Nanobody edits against a bacterial phosphotransferase system protein

The target is a bacterial phosphotransferase system protein, or one domain of it: MKKINILVACGSGIATSTLAADEVKSVCQEYGIDNYQIIKSSMQELQSAAKEADVILTTSVYRGTLSKPYLSVSSFITGINEEKTRAKLGELLQEVTQSNNG

The starting nanobody, numbered sequentially rather than by an antibody scheme: EVQLVESGGGVVQPGRSLRLSCAASGFPVNRRTLHWVRQAPGKGLEWIGNIYSDGVLDYNPSLKSLVTISRDDSTNTLYLQMNSLRAEDTAIYYCAREAYDFEYGRFILAYWGKGTLVTVSS

Computed backbone of the complex, before any changes:
């Protein structure tokens, strides 16, 4: 199985990046994503860090263009609609690990 | 191969209820977001609602009181229950599955059934 590099980019302090990373690990376990690595960065470093990523997750609004799949996970910090974000993240990770959306 | 097959359409009288089915193959229905969408004659597509992989539901607010989406994971089947049907509910009803479009960087409705016709006649 190919290792997935999951970038978590945070706009605020270390506590929010840890909280987001913990939720990502939980989603991976729930959706059977076993071979992954979590990479943390700031929003300021996002463009450079994204080059090594297979999927990009942000905890705050990003208005630029990214060449990699991405999803906002700000709901992991706010607690609003967290279940929907977990589902979309799990589905995205499955898409990234699979060929041709199968 | 991903396939979606709708059934249960037909002619019904106004005020009656109808349940549509969508038999899915090629993927488990609890691993992807599935939608119901309809198209009335001469109209554009109207989104009815969706069910996420974990069972969370979203509905079109204008239809929320009239419809219920459910899923049976053991039969790999999606359902649409419609109540108090009106002539304006006459449409082809489609089920559709999301997939991530890596070129556009978003989920799209990538797989569609052929639809099932519901005709509500007074």
């Amino acid at each position: 199985m190919k290792k997935i590099n999951i970038l978590v980019a945070c706009g605020s302090g270390i506590a929010t990046s840890t909280l987001a990373a913990d939720e990502v690990k939980s989603v991976c376990q729930e959706y059977g994503i076993d071979n992954y690595q979590i990479i943390k960065s700031s929003m300021q470093e996002l463009q450079s860090a994204a080059k090594e990523a297979d999927v990009i997750l942000t905890t705050s609004v990003y208005r630029g263009t990214l060449s990699k799949p991405y999803l906002s996970v700000s709901s992991f910090i706010t607690g609003i609609n967290e279940e929907k974000t977990r589902a979309k993240l799990g589905e995205l990770l499955q898409e990234v690990t699979q060929s041709n959306n199968g | 191969e991903v396939q979606l097959v709708e059934s249960g359409g037909g002619v019904v009288q106004p005020g009656r209820s109808l349940r549509l089915s969508c038999a899915a193959s090629g993927f488990p229905v609890n691993r992807r977001t599935l939608h119901w969408v309809r198209q009335a004659p001469g109209k554009g597509l109207e989104w009815i609602g969706n069910i996420y992989s974990d069972g969370v539901l979203d509905y079109n607010p204008s239809l929320k009181s009239l419809v219920t989406i459910s899923r049976d994971d053991s039969t790999n089947t999606l359902y649409l229950q419609m109540n108090s049907l009106r002539a304006e509910d006459t449409a082809i009803y489609y089920c559709a599955r999301e997939a991530y479009d890596f070129e556009y960087g978003r989920f799209i409705l990538a797989y569609w059934g052929k639809g099932t016709l519901v005709t509500v006649s007074s």

Every structure and change in binding described here is a prediction, and none has been measured.

1. With G105Q in CDR3, the binder is predicted to underperform the starting design, our first baseline. Glutamine adds a polar side chain and restricts the backbone more than glycine does. Neither version can be placed reliably on the target, though, so there are no contacts to explain the loss.

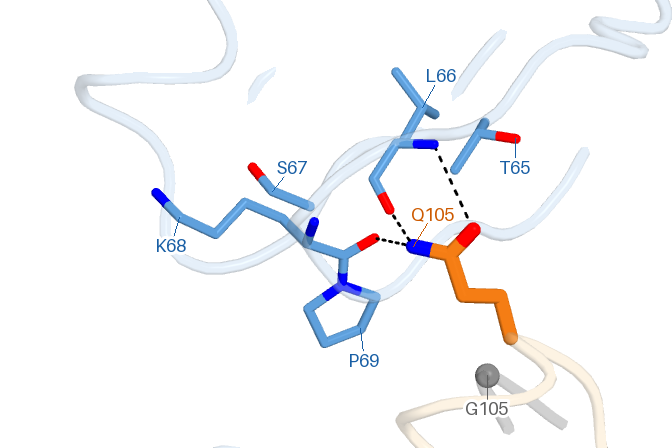
G105Q near target residues T65 to P69, with the old side chain in gray, the new one in orange and the target's residues in blue. The close-ups each come from a single predicted structure, whose polar contacts are dashed; only those that persist from model to model count as bonds in the text.

2. Once Y111W is introduced in CDR3, the modelled interaction weakens. The position stays aromatic, trading a phenol for the bulkier indole. The binding mode is uncertain before and after, so the cause is unclear, and the baseline keeps its tyrosine.

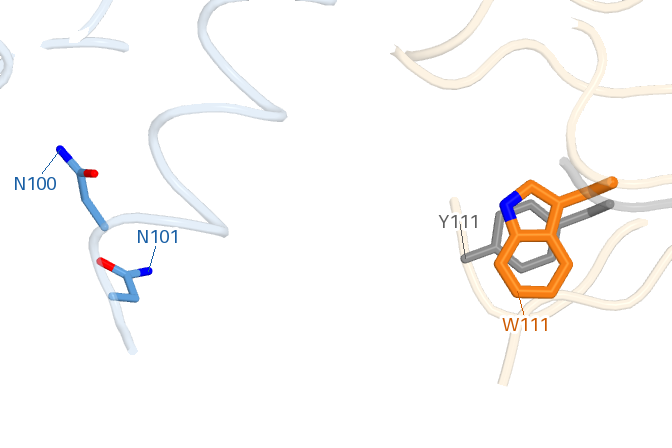
Y111W with target residues N100 and N101.

3. For predicted binding, E103Y is detrimental. It replaces a negative charge in CDR3 with an aromatic ring, but the nanobody still finds no well-defined position on the target, leaving no structural explanation. E103 stays.

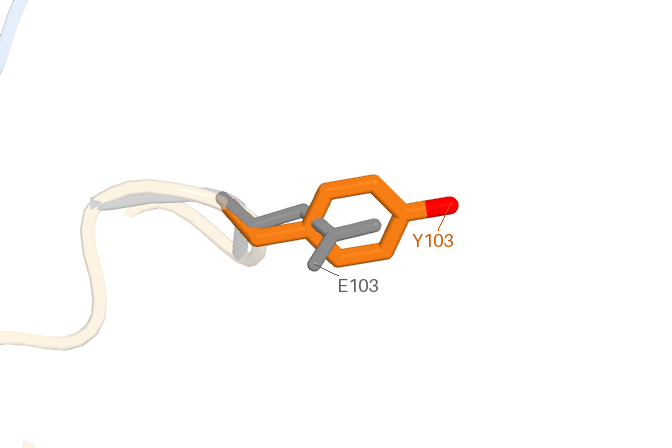
E103Y, with no target residue close enough to be drawn.

4. The computed verdict on Y111R is that binding worsens. A flexible, positively charged side chain joins tryptophan in falling short of tyrosine here. Without a dependable complex we cannot tell whether that reflects the interface or the nanobody's own structure. The starting design remains the baseline.

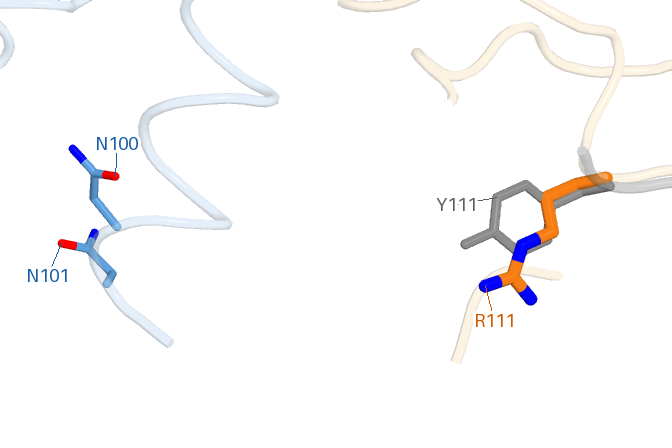
Y111R with target residues N100 and N101.

5. For V56W, predicted binding is higher. The nanobody now settles into a credible orientation, with the new CDR2 tryptophan lying against E83 and K84 on a target helix. Both are charged at their tips but have methylene groups that a broad ring can cover, and the indole probably reaches a surface that valine cannot. V56W enters the baseline.

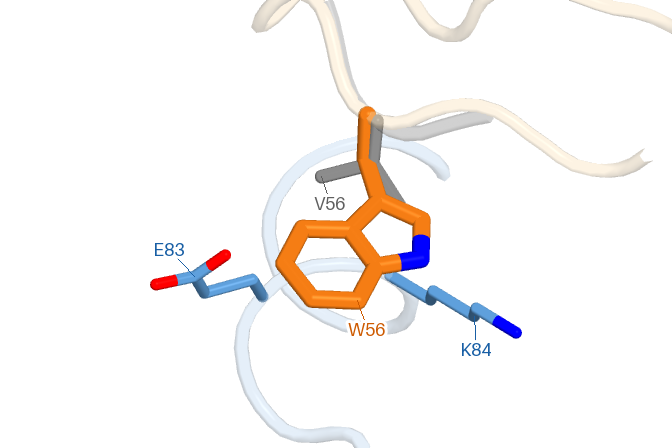
V56W with target residues E83 and K84.

6. R31I comes out as strongly affinity-reducing in the prediction. In the baseline, this CDR1 arginine hydrogen-bonds to the backbone of target E30 and rests against target Y31 and Q94. With isoleucine, the placement of the whole nanobody becomes uncertain again. The short, branched side chain has neither arginine's reach nor its hydrogen-bond donors, and either loss could matter. R31 is kept.

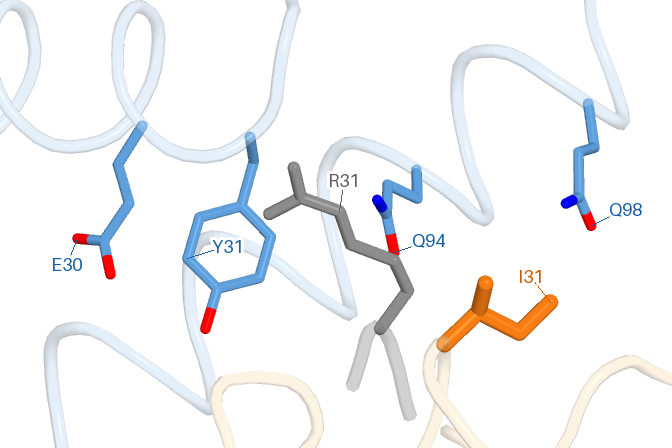
R31I with target residues E30, Y31, Q94 and Q98.

7. As long as it carries Y100F, the binder is expected to fall far below the baseline. Y100 in CDR3 sits against target P69, L92 and E95. Phenylalanine preserves the ring, yet the complex loses its defined arrangement. Packing alone does not explain that, and it suggests a polar role for the hydroxyl, the only group removed. The tyrosine stays.

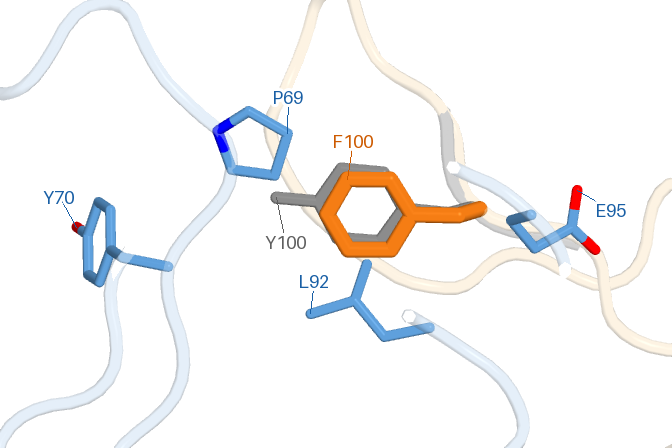
Y100F with target residues P69, Y70, L92 and E95.

8. Once D54N is introduced in CDR2, the predicted interaction strengthens greatly. Aspartate only grazes target Y31, E83 and A87, whereas asparagine hydrogen-bonds to the backbone of E83. The amide is nearly the same size, but it supplies a donor and removes a negative charge near a glutamate, and both probably help. Binder R31 loses its packing against target Y31, apparently an affordable cost. D54N joins V56W in the baseline.

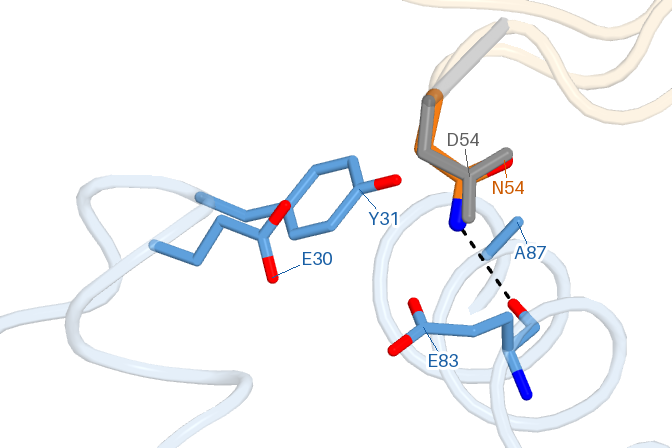
D54N with target residues E30, Y31, E83 and A87.

9. For modelled binding, N54V is severely detrimental. The hydrogen bond to the target's E83 backbone disappears, and valine makes only glancing contact with target E30, Y31, E83 and A87. Since valine is also uncharged, removing the aspartate's charge seems insufficient to account for asparagine's advantage. The hydrogen bond is the likelier asset, and N54 is retained.

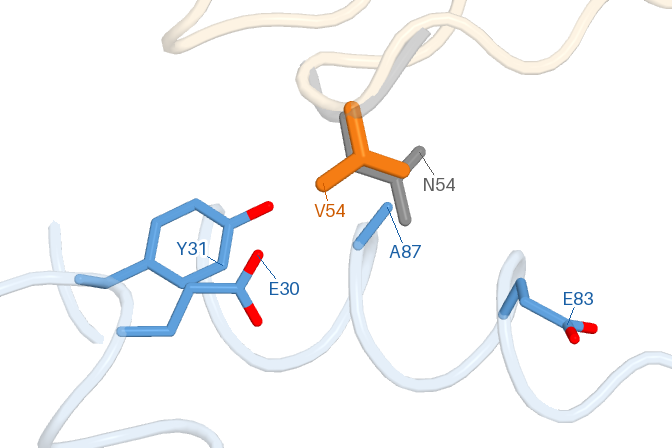
N54V with target residues E30, Y31, E83 and A87.

10. The verdict on G105Y is improved predicted binding. Glycine has no consistent contact here, while tyrosine lies along target S67, K68, P69 and Y70 and hydrogen-bonds to the S67 backbone. Binder R32 also gains packing against target E95. The ring seems to extend the interface over a target loop and the start of a strand. Glutamine offered no such flat surface, although it was tried on an earlier baseline. G105Y is carried forward.

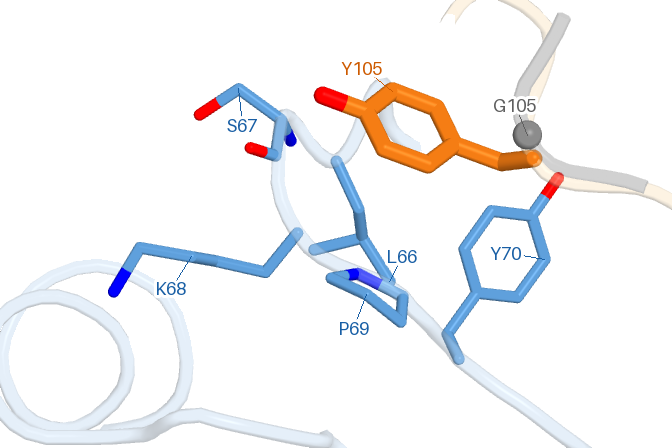
G105Y with target residues L66 to Y70.

11. For Y105E, computed binding is lower. Glutamate still touches target S67 and hydrogen-bonds to its backbone, but the contacts with target K68, P69 and Y70 are gone. This argues that much of tyrosine's value lies in the surface its ring covers, though the added charge may also contribute to the loss. Y105 stays.

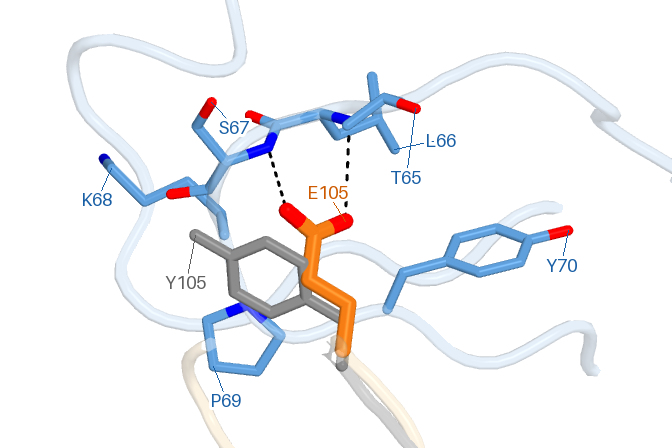
Y105E with target residues T65 to Y70.

12. R32Q is predicted to be roughly affinity-neutral. The CDR1 arginine hydrogen-bonds to target Q94 and Q98 and lies against E95, forming a salt bridge with it. Glutamine merely brushes target E91, Q94 and E95. However, new backbone hydrogen bonds appear from binder R31 to target Q94 and from binder Y100 to target E95, which may compensate. With no clear gain, the baseline keeps R32.

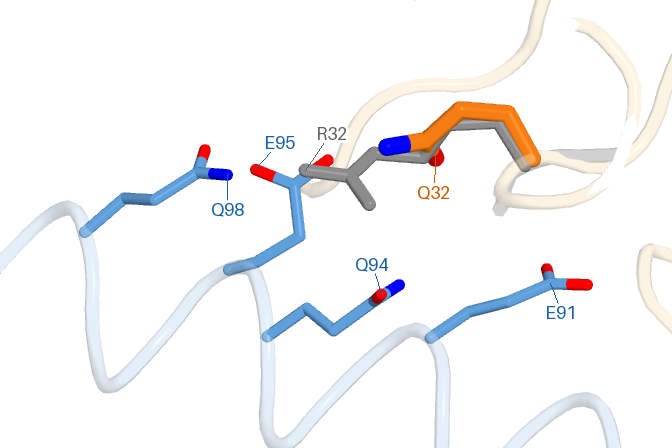
R32Q with target residues E91, Q94, E95 and Q98.

13. With F102L included, the binder is expected to underperform the baseline. The CDR3 phenylalanine spans target P69 and the helical residues E95, V96 and S99, while leucine reaches only P69. Packing is also lost between binder R32 and target E95, and between binder F107 and target E91. Hydrophobicity alone seems inadequate, with the larger ring needed to bridge loop and helix. F102 is retained.

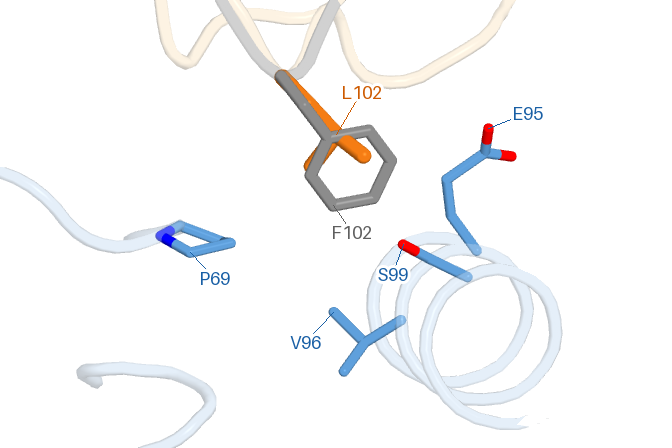
F102L with target residues P69, E95, V96 and S99.

14. Once F107Q is introduced in CDR3, the modelled interaction weakens sharply. Phenylalanine covers target K88, E91 and L92, but glutamine holds no lasting contact. The salt bridge from binder E98 to target K88 goes too, as does the packing of binder R32 against target E95. The ring probably both buries nonpolar surface and steadies the charged side chains nearby. F107 stays.

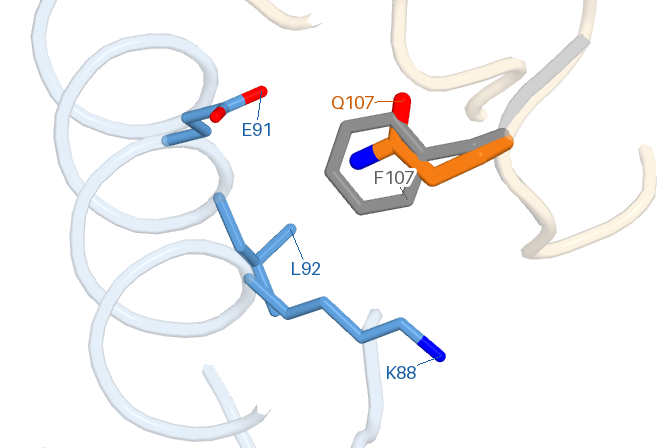
F107Q with target residues K88, E91 and L92.

15. For predicted binding, T33D in CDR1 is highly detrimental. Threonine hydrogen-bonds to target E91 through both backbone and side chain. Aspartate keeps the backbone bond and gains a salt bridge to target K88, but puts a negative charge beside E91, and binder S53 loses its hydrogen bonds to that glutamate. Repulsion and the broken network probably outweigh the new bridge and other gains, such as binder W56 meeting target K84. T33 is kept.

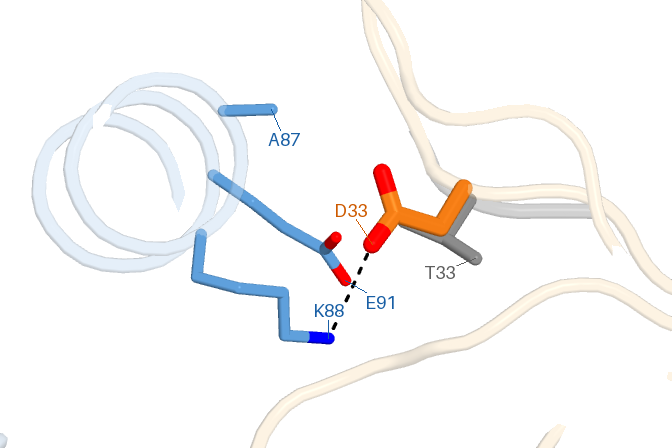
T33D with target residues A87, K88 and E91.

16. The computed verdict on S53N is much worse binding. This CDR2 serine fits against target E91, bonding to it through backbone and hydroxyl, and also hydrogen-bonds to target Y31. Asparagine keeps a bond to Y31 and adds one to the target's A87 backbone, but lets go of E91. Binder R32 also loses its bond to target Q98, and binder Y100 its packing against target E95. Again, new contacts seem a poor exchange for those with E91, and S53 stays.

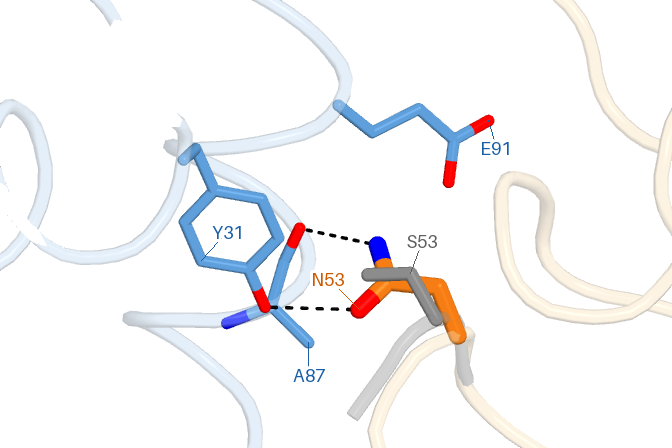
S53N with target residues Y31, A87 and E91.

The best design overall is V56W/D54N/G105Y, which has a confidently modelled interface and is predicted to bind far better than the start: EVQLVESGGGVVQPGRSLRLSCAASGFPVNRRTLHWVRQAPGKGLEWIGNIYSNGWLDYNPSLKSLVTISRDDSTNTLYLQMNSLRAEDTAIYYCAREAYDFEYYRFILAYWGKGTLVTVSS

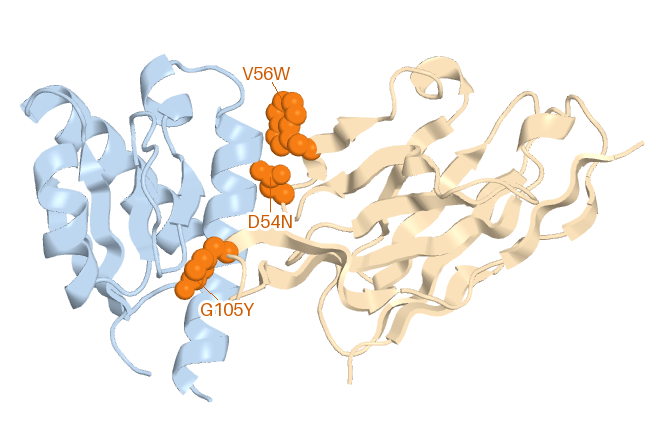
The final complex, with the target in pale blue, the binder in pale orange and the side chains of V56W/D54N/G105Y as orange spheres.

The predictions favor a binder that follows the target's helical surface from E83 to S99 and reaches across to S67 through Y70. At the center, target E91 is best served by the small hydroxyl side chains of binder T33 and S53, whose backbones bond to it as well. Binder position 54 favors a neutral amide that can reach the target's E83 backbone, and position 31 favors a long, polar arginine over isoleucine.

Around those polar contacts, the models favor aromatic side chains on the binder: W56 against target E83, F107 over target K88 to L92, F102 between loop and helix, and Y105 along the loop. Binder Y100 should keep its hydroxyl, which in the final model hydrogen-bonds to the backbone of target Y70. Salt bridges link binder D58 and E98 to target K84 and K88, respectively, and binder R32 and R97 to target E95. Of these binder residues only R32 is tested, and glutamine does about as well.

The predictions argue against replacing the rings at binder positions 102, 105 and 107 with smaller or more polar side chains, putting aspartate at 33 or 54, or exchanging a hydrogen-bonding side chain at 31 or 54 for an aliphatic one. They also disfavor giving up hydrogen bonds to target E91, even when a new salt bridge or hydrogen bond comes in return.